Interviewer: The target is a bacterial EsaB/YukD family protein: MMDKETAIVEFEMVKKKLCVDIEVPINISADELVKSLNIAYSLGIETANPRNCFIQAENPIALLKGNRLLKDFGIHNGSILRYTK

The starting design is an 80-residue minibinder: ERERERERERARAAFHSALLGGGNAAPFSGLSLPYVREMVESGELTDMARRIASQLSPESARRVLAAPEEIIREIRRLMQ

Structure prediction before any mutation:
Amino acid sequence: MMDKETAIVEFEMVKKKLCVDIEVPINISADELVKSLNIAYSLGIETANPRNCFIQAENPIALLKGNRLLKDFGIHNGSILRYTK
Amino acid sequence: ERERERERERARAAFHSALLGGGNAAPFSGLSLPYVREMVESGELTDMARRIASQLSPESARRVLAAPEEIIREIRRLMQ
């Protein structure tokens, strides 16, 4: 069983004018997070195309994409995830 | 109507968090349990789990696919 290290972050969907608090494991990859949010919120991202498979983060500022873990981007309690499209 | 939509989105966030293996007790405690129950009984949680799992690594997919039964059991316990 994987280590249960998580962070509570804000997820802002700018065009939907929706912001929710979510709890995410920080030992999953950015790709896994983007794909799960895409499905959960029907974002319409074509995830087979890596050019589109990303989400912006703040606190710290980062572009979440690829196989790096969320913790390696510095994602922690209070980080903001933002989908602008 | 806006209040109902916001409640559904909070429930969706809680299900997403629970499916990924995060802590799920706090998000459910602030929600209207009848709406959460309706979403569970409609099959939406199971559908979300299958779709997410199809895009993840095999280990993550197994965890996500097992999560709906555990979530349903926990929700029923909270509604007692």

Where do they meet?

Designer: The binder's first and fourth helices lie against a target helix spanning Glu32 to Tyr41, and the first also reaches the strand around Val20 and Glu23. Every structure and binding effect described here is inferred by computation, not measured.

Interviewer: What happens with H16L and S17R together?

Designer: The binder's His16 hydrogen-bonds to target Ser36 and touches Leu37 and Ala40, while its Ser17 bonds to the target's Glu23 backbone. The modelled interface deteriorates. No reliable pose emerges, and either mutation could be responsible.

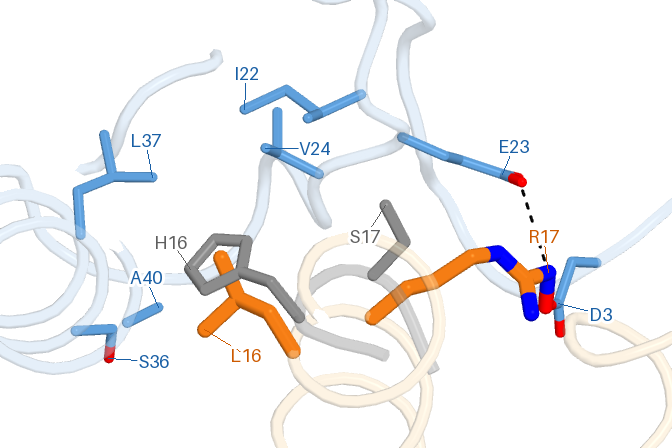
H16L and S17R near target Glu23, Ser36, Leu37 and Ala40, with old side chains gray, new ones orange and target residues blue. Only one of the repeated predictions is pictured each time, with dashes for its possible hydrogen bonds; the description keeps to bonds found in a majority of the models.

Interviewer: And H16L alone, replacing that histidine but keeping Ser17?

Designer: The modelled interface improves, making this the parent sequence. Leu16 rests on target Ser36 and Ala40. Its predecessor's hydrogen bond is gone, as is one from binder Ser57 to target Glu32, so nonpolar packing seems to matter more here. This also implicates S17R in the previous mutant.

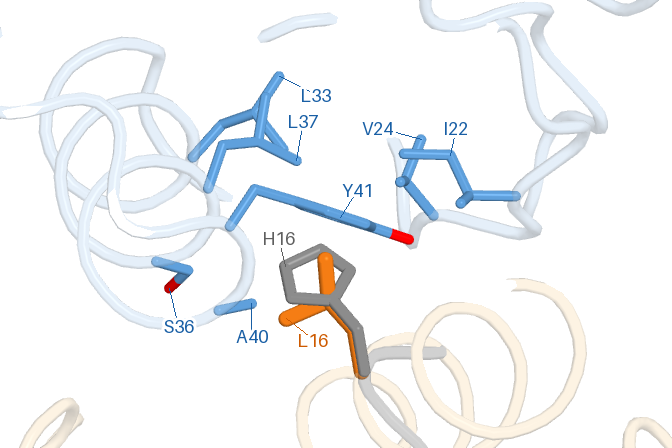
H16L beside target Ser36, Leu37 and Ala40.

Interviewer: What about L33P, in the binder's third helix?

Designer: That leucine has no lasting contact with the target. The modelled interface is essentially unchanged, and proline makes no steady contact either. The parent sequence keeps leucine.

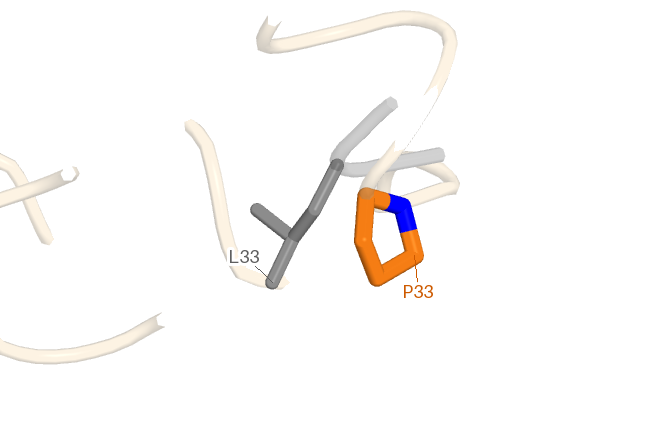
L33P, with no target residue near enough to show.

Interviewer: How does I52A fare?

Designer: Ile52, in the binder's fourth helix, sits against target Ser36 and Ile39. With alanine, the modelled interface deteriorates sharply and the placement becomes uncertain. A methyl group probably cannot fill the space isoleucine occupies.

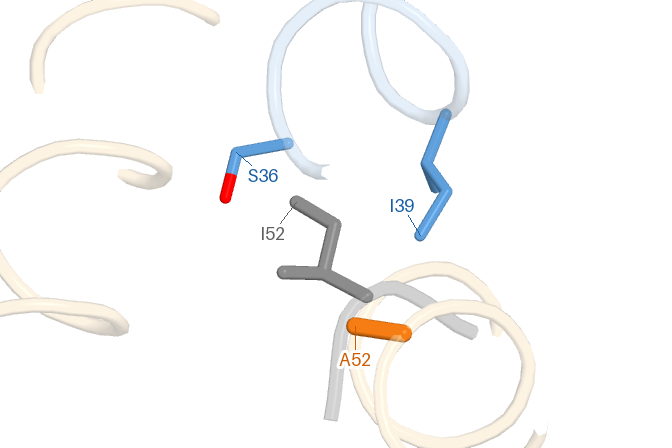
I52A beside target Ser36 and Ile39.

Interviewer: And L56T, in the loop after that helix?

Designer: Leu56 lies against target Glu32 and Lys35. The modelled interface deteriorates, leaving no dependable pose. Those charged residues have nonpolar stems, which leucine may cover better than the shorter, more polar threonine.

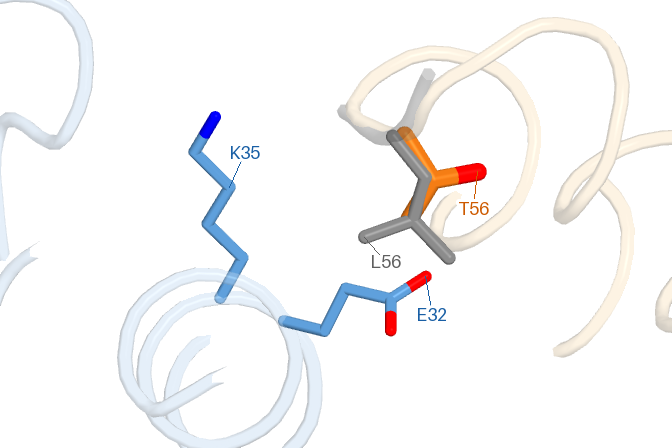
L56T beside target Glu32 and Lys35.

Interviewer: What does G21V with I52R do?

Designer: Gly21, in a binder loop, grazes target Pro25, and Ile52 meets Ser36 and Ile39. Here the modelled interface deteriorates badly, with no trustworthy pose. Arginine may bring charge into a snug contact, or valine may strain the loop; their effects cannot be separated.

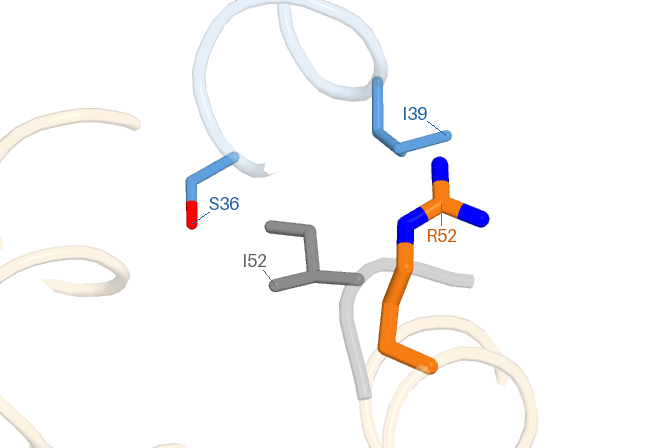
I52R, overlaid on the parent sequence's pose, beside target Ser36 and Ile39.

Interviewer: What about Q55D with R63Q?

Designer: Binder Gln55 touches target Lys35 and Ile39 and hydrogen-bonds to Lys35 and Thr47. Arg63, in the binder's fifth helix, forms a salt bridge with target Glu32. The modelled interface deteriorates greatly, and no clear pose remains. Aspartate may be too short for glutamine's contacts, while glutamine lacks arginine's charge. Either could matter.

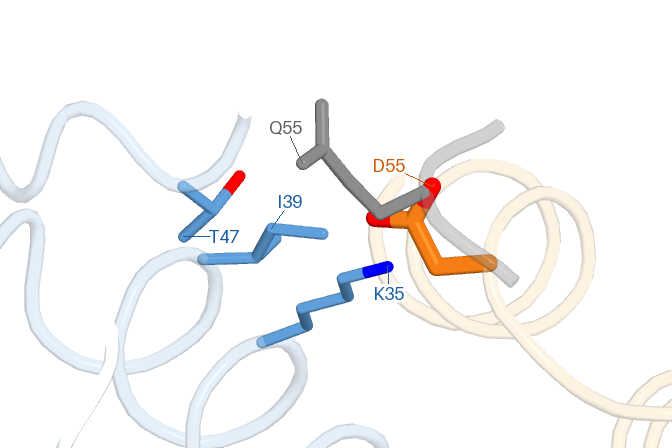
Q55D beside target Lys35, Ile39 and Thr47.

Interviewer: And S54A with A66R?

Designer: Neither Ser54, in the binder's fourth helix, nor Ala66, in a loop, steadily touches the target. The modelled interface improves, and both mutations enter the parent sequence. The new residues make no steady contact either, so contacts don't explain it. Alanine might stabilize the helix, but neither mutation is isolated.

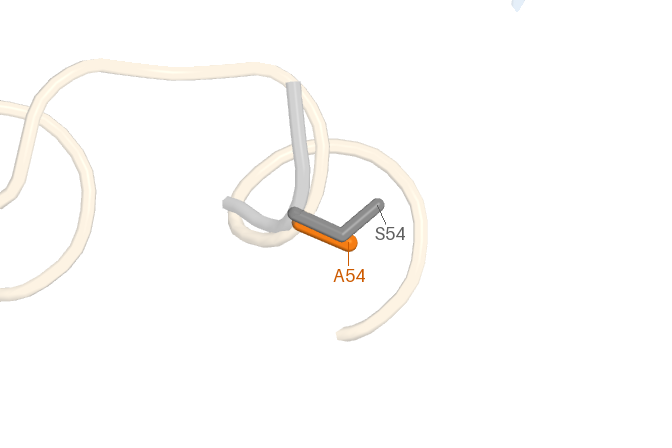
S54A, with no target residue within drawing distance.

Interviewer: How about L20V with I52F?

Designer: Binder Leu20, in the first helix, leans on target Pro25, and Ile52 on Ser36 and Ile39. This mutant's modelled interface deteriorates severely, without a settled pose. Valine could fall short of Pro25, or phenylalanine could crowd the target helix.

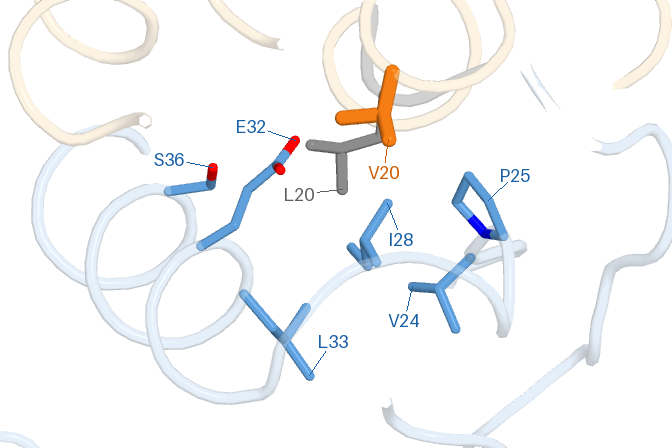
L20V, overlaid on the parent sequence's pose, near target Val24, Pro25 and Ile28.

Interviewer: What does I52L do by itself?

Designer: It replaces the same isoleucine, against target Ser36 and Ile39, with an isomer. The modelled interface deteriorates sharply, and the binder has no reliable placement. Size and hydrophobicity hardly change, so isoleucine's branching close to the backbone probably matters to the fit.

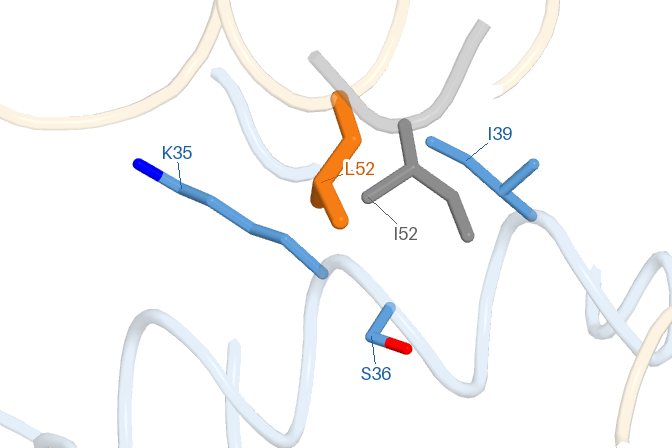
I52L beside target Lys35, Ser36 and Ile39.

Interviewer: And L16F with D47E?

Designer: Binder Leu16 contacts target Ser36 and Ala40, while Asp47, in the fourth helix, has no steady partner. The modelled interface improves greatly, giving a new parent sequence. Phe16 keeps those contacts and adds target Ile22 and Leu37. Binder Arg63 gains a hydrogen bond to the target's Asn27 backbone and binder Val64 meets Ile28, though Gln55 loses its backbone bond to Lys35. Glu47 stays out of contact, so the ring filling a hydrophobic patch is the likelier cause, although it isn't tested alone.

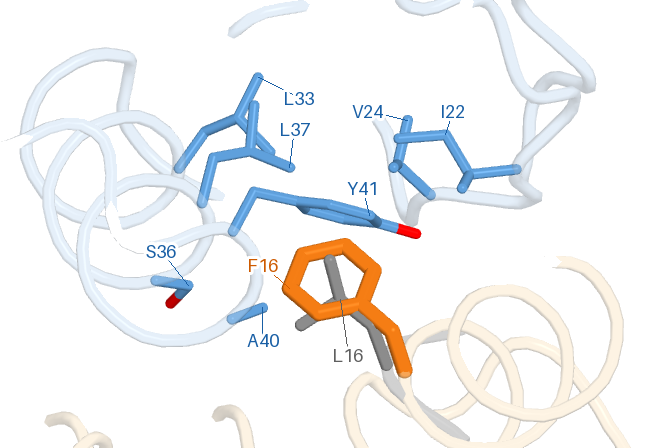
L16F among target Ile22, Ser36, Leu37 and Ala40.

Interviewer: What happens with M48F?

Designer: Met48, in the binder's fourth helix, covers target Ala40. The modelled interface deteriorates markedly, with no convincing pose. A rigid ring may not fit where flexible methionine does.

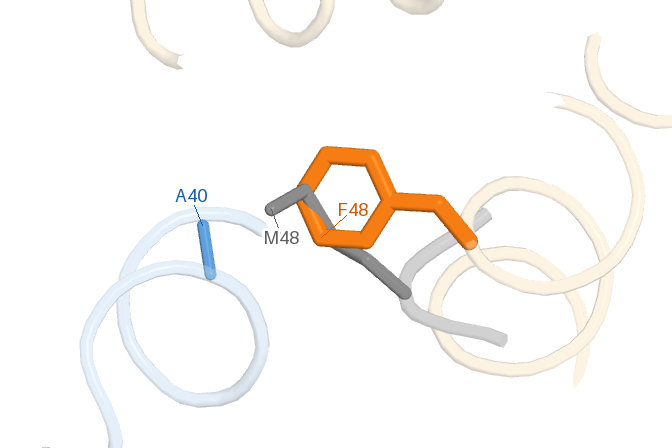
M48F beside target Ala40.

Interviewer: And L56N?

Designer: Binder Leu56 still lies along target Glu32 and Lys35. With this mutation, the modelled interface deteriorates steeply. Asn56 only brushes Glu32 and Ser36. As with threonine, a shorter polar side chain seems a poor replacement for leucine's nonpolar surface.

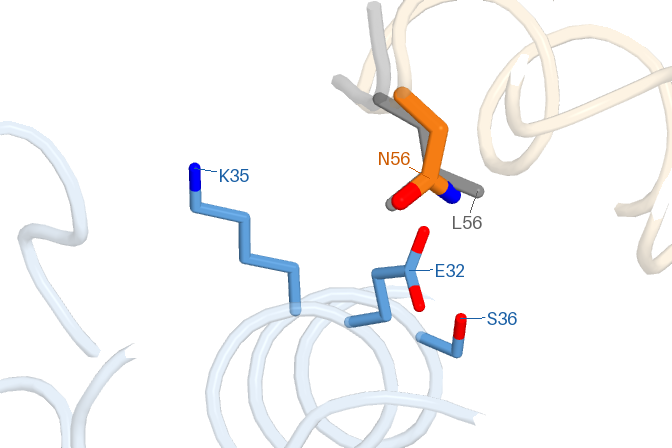
L56N near target Glu32, Lys35 and Ser36.

Interviewer: How does A13V fare?

Designer: Ala13, in the binder's first helix, lightly touches target Val20, Asp21, Ile22 and Tyr41. The modelled interface deteriorates by a wide margin. Val13 presses on Val20 and Tyr41, but binder Arg12 loses its packing against Tyr41, and Ser17 against Glu23. The added bulk probably props the helix away from the target.

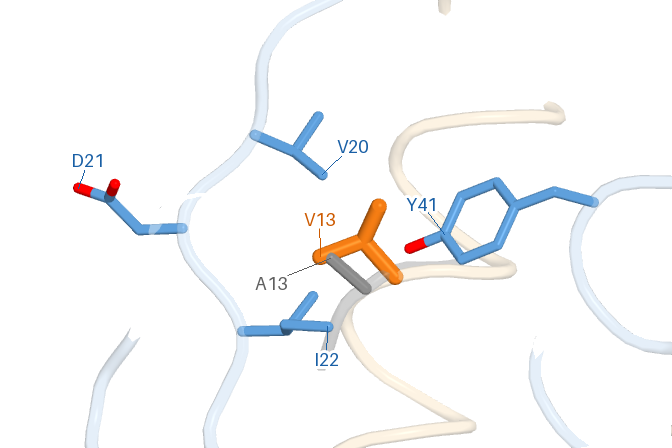
A13V among target Val20, Asp21, Ile22 and Tyr41.

Interviewer: What about E9M with I52Q?

Designer: Glu9, in the binder's first helix, touches target Leu18, and Ile52 sits on Ser36 and Ile39. The modelled interface deteriorates heavily. Yet Met9 adds target Tyr41, and Gln52 keeps isoleucine's partners while hydrogen-bonding to Ser36. Binder Phe16 gains Val24, and Arg12 trades packing on Tyr41 for a bond to the Ile39 backbone. These contacts don't readily explain the result. Losing isoleucine is a plausible cause, given the other mutants at 52, but E9M may contribute.

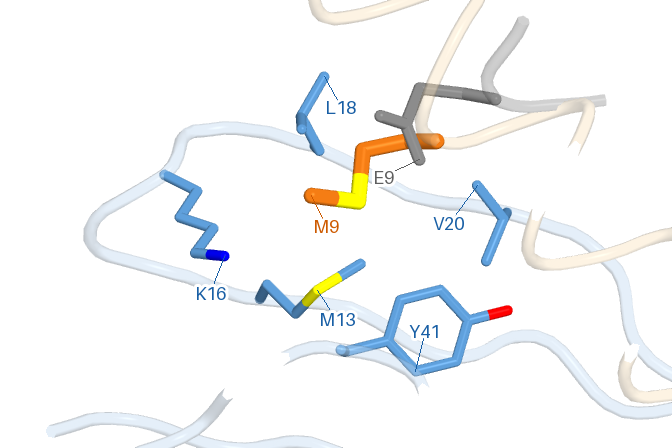
E9M near target Leu18, Val20 and Tyr41.

Interviewer: And F16H with R51M?

Designer: Binder Phe16 contacts target Ile22, Ser36, Leu37 and Ala40, while Arg51, in the fourth helix, lies on Ile39. For this pair, the modelled interface deteriorates sharply. His16 regains the Ser36 hydrogen bond but loses Ile22, Met51 still meets Ile39, and binder Arg63 lets go of Asn27. That fits a nonpolar preference at 16, though R51M could share the blame.

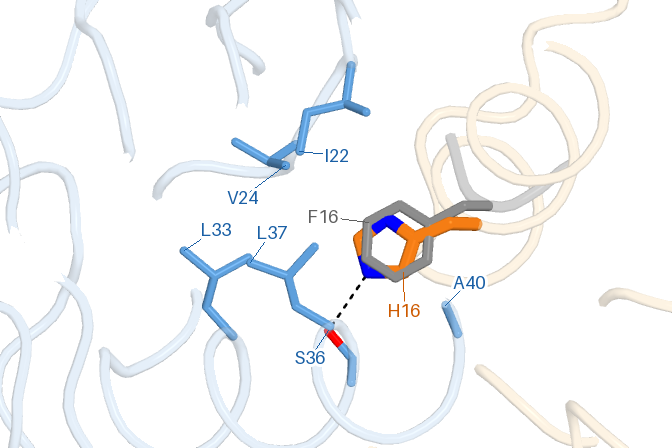
F16H among target Ile22, Ser36, Leu37 and Ala40.

Interviewer: What does L33P do in the current parent sequence?

Designer: The binder's Leu33 still has no steady target contact. This time the modelled interface improves, and the mutation is kept. Pro33 has no steady contact either, and binder Arg63 loses its bond to target Asn27, so contacts offer no explanation. Since L33P was neutral earlier, its effect may depend on the surrounding sequence.

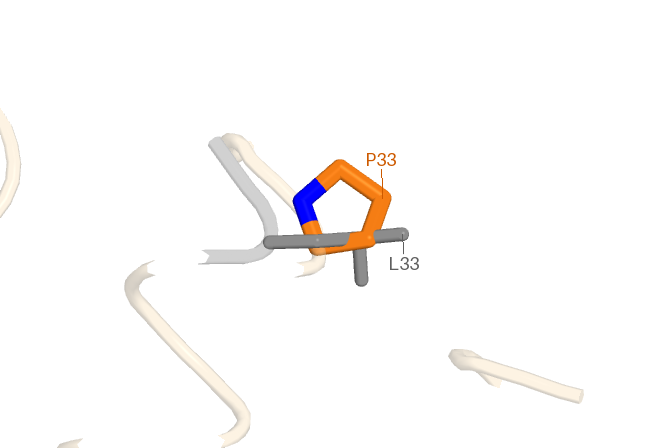
L33P in the later parent sequence, with no target residue close enough to draw.

Interviewer: Which design is best overall?

Designer: That last mutant, with H16F, L33P, D47E, S54A and A66R relative to the start: ERERERERERARAAFFSALLGGGNAAPFSGLSPPYVREMVESGELTEMARRIAAQLSPESARRVLRAPEEIIREIRRLMQ

Its modelled interface is greatly improved over the starting one and is predicted with confidence.

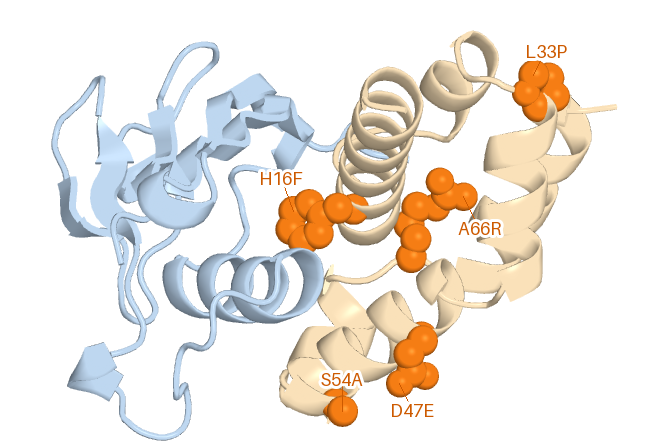
The final complex, with the target pale blue, the binder pale orange and side chains differing from the start as orange spheres.

Interviewer: So what does this target want from a binder?

Designer: The predictions favor close nonpolar packing around target Ser36, Ile39 and Ala40. That means a large hydrophobic residue at binder position 16, with phenylalanine reaching Ile22 and Leu37, plus isoleucine at 52 and methionine at 48. They also favor leucine at 56, against target Glu32 and Lys35, and small residues facing the strand, alanine at 13 and serine at 17.

Around that core, the best design keeps Leu20 on target Pro25, Gln55 bonded to Asn38 and Thr47, and Ser60 and Arg63 paired with Glu32, though none is tested individually. The predictions argue against extra bulk at 13 or 17, a ring at 48, short polar residues at 56, and replacing Ile52, even with leucine.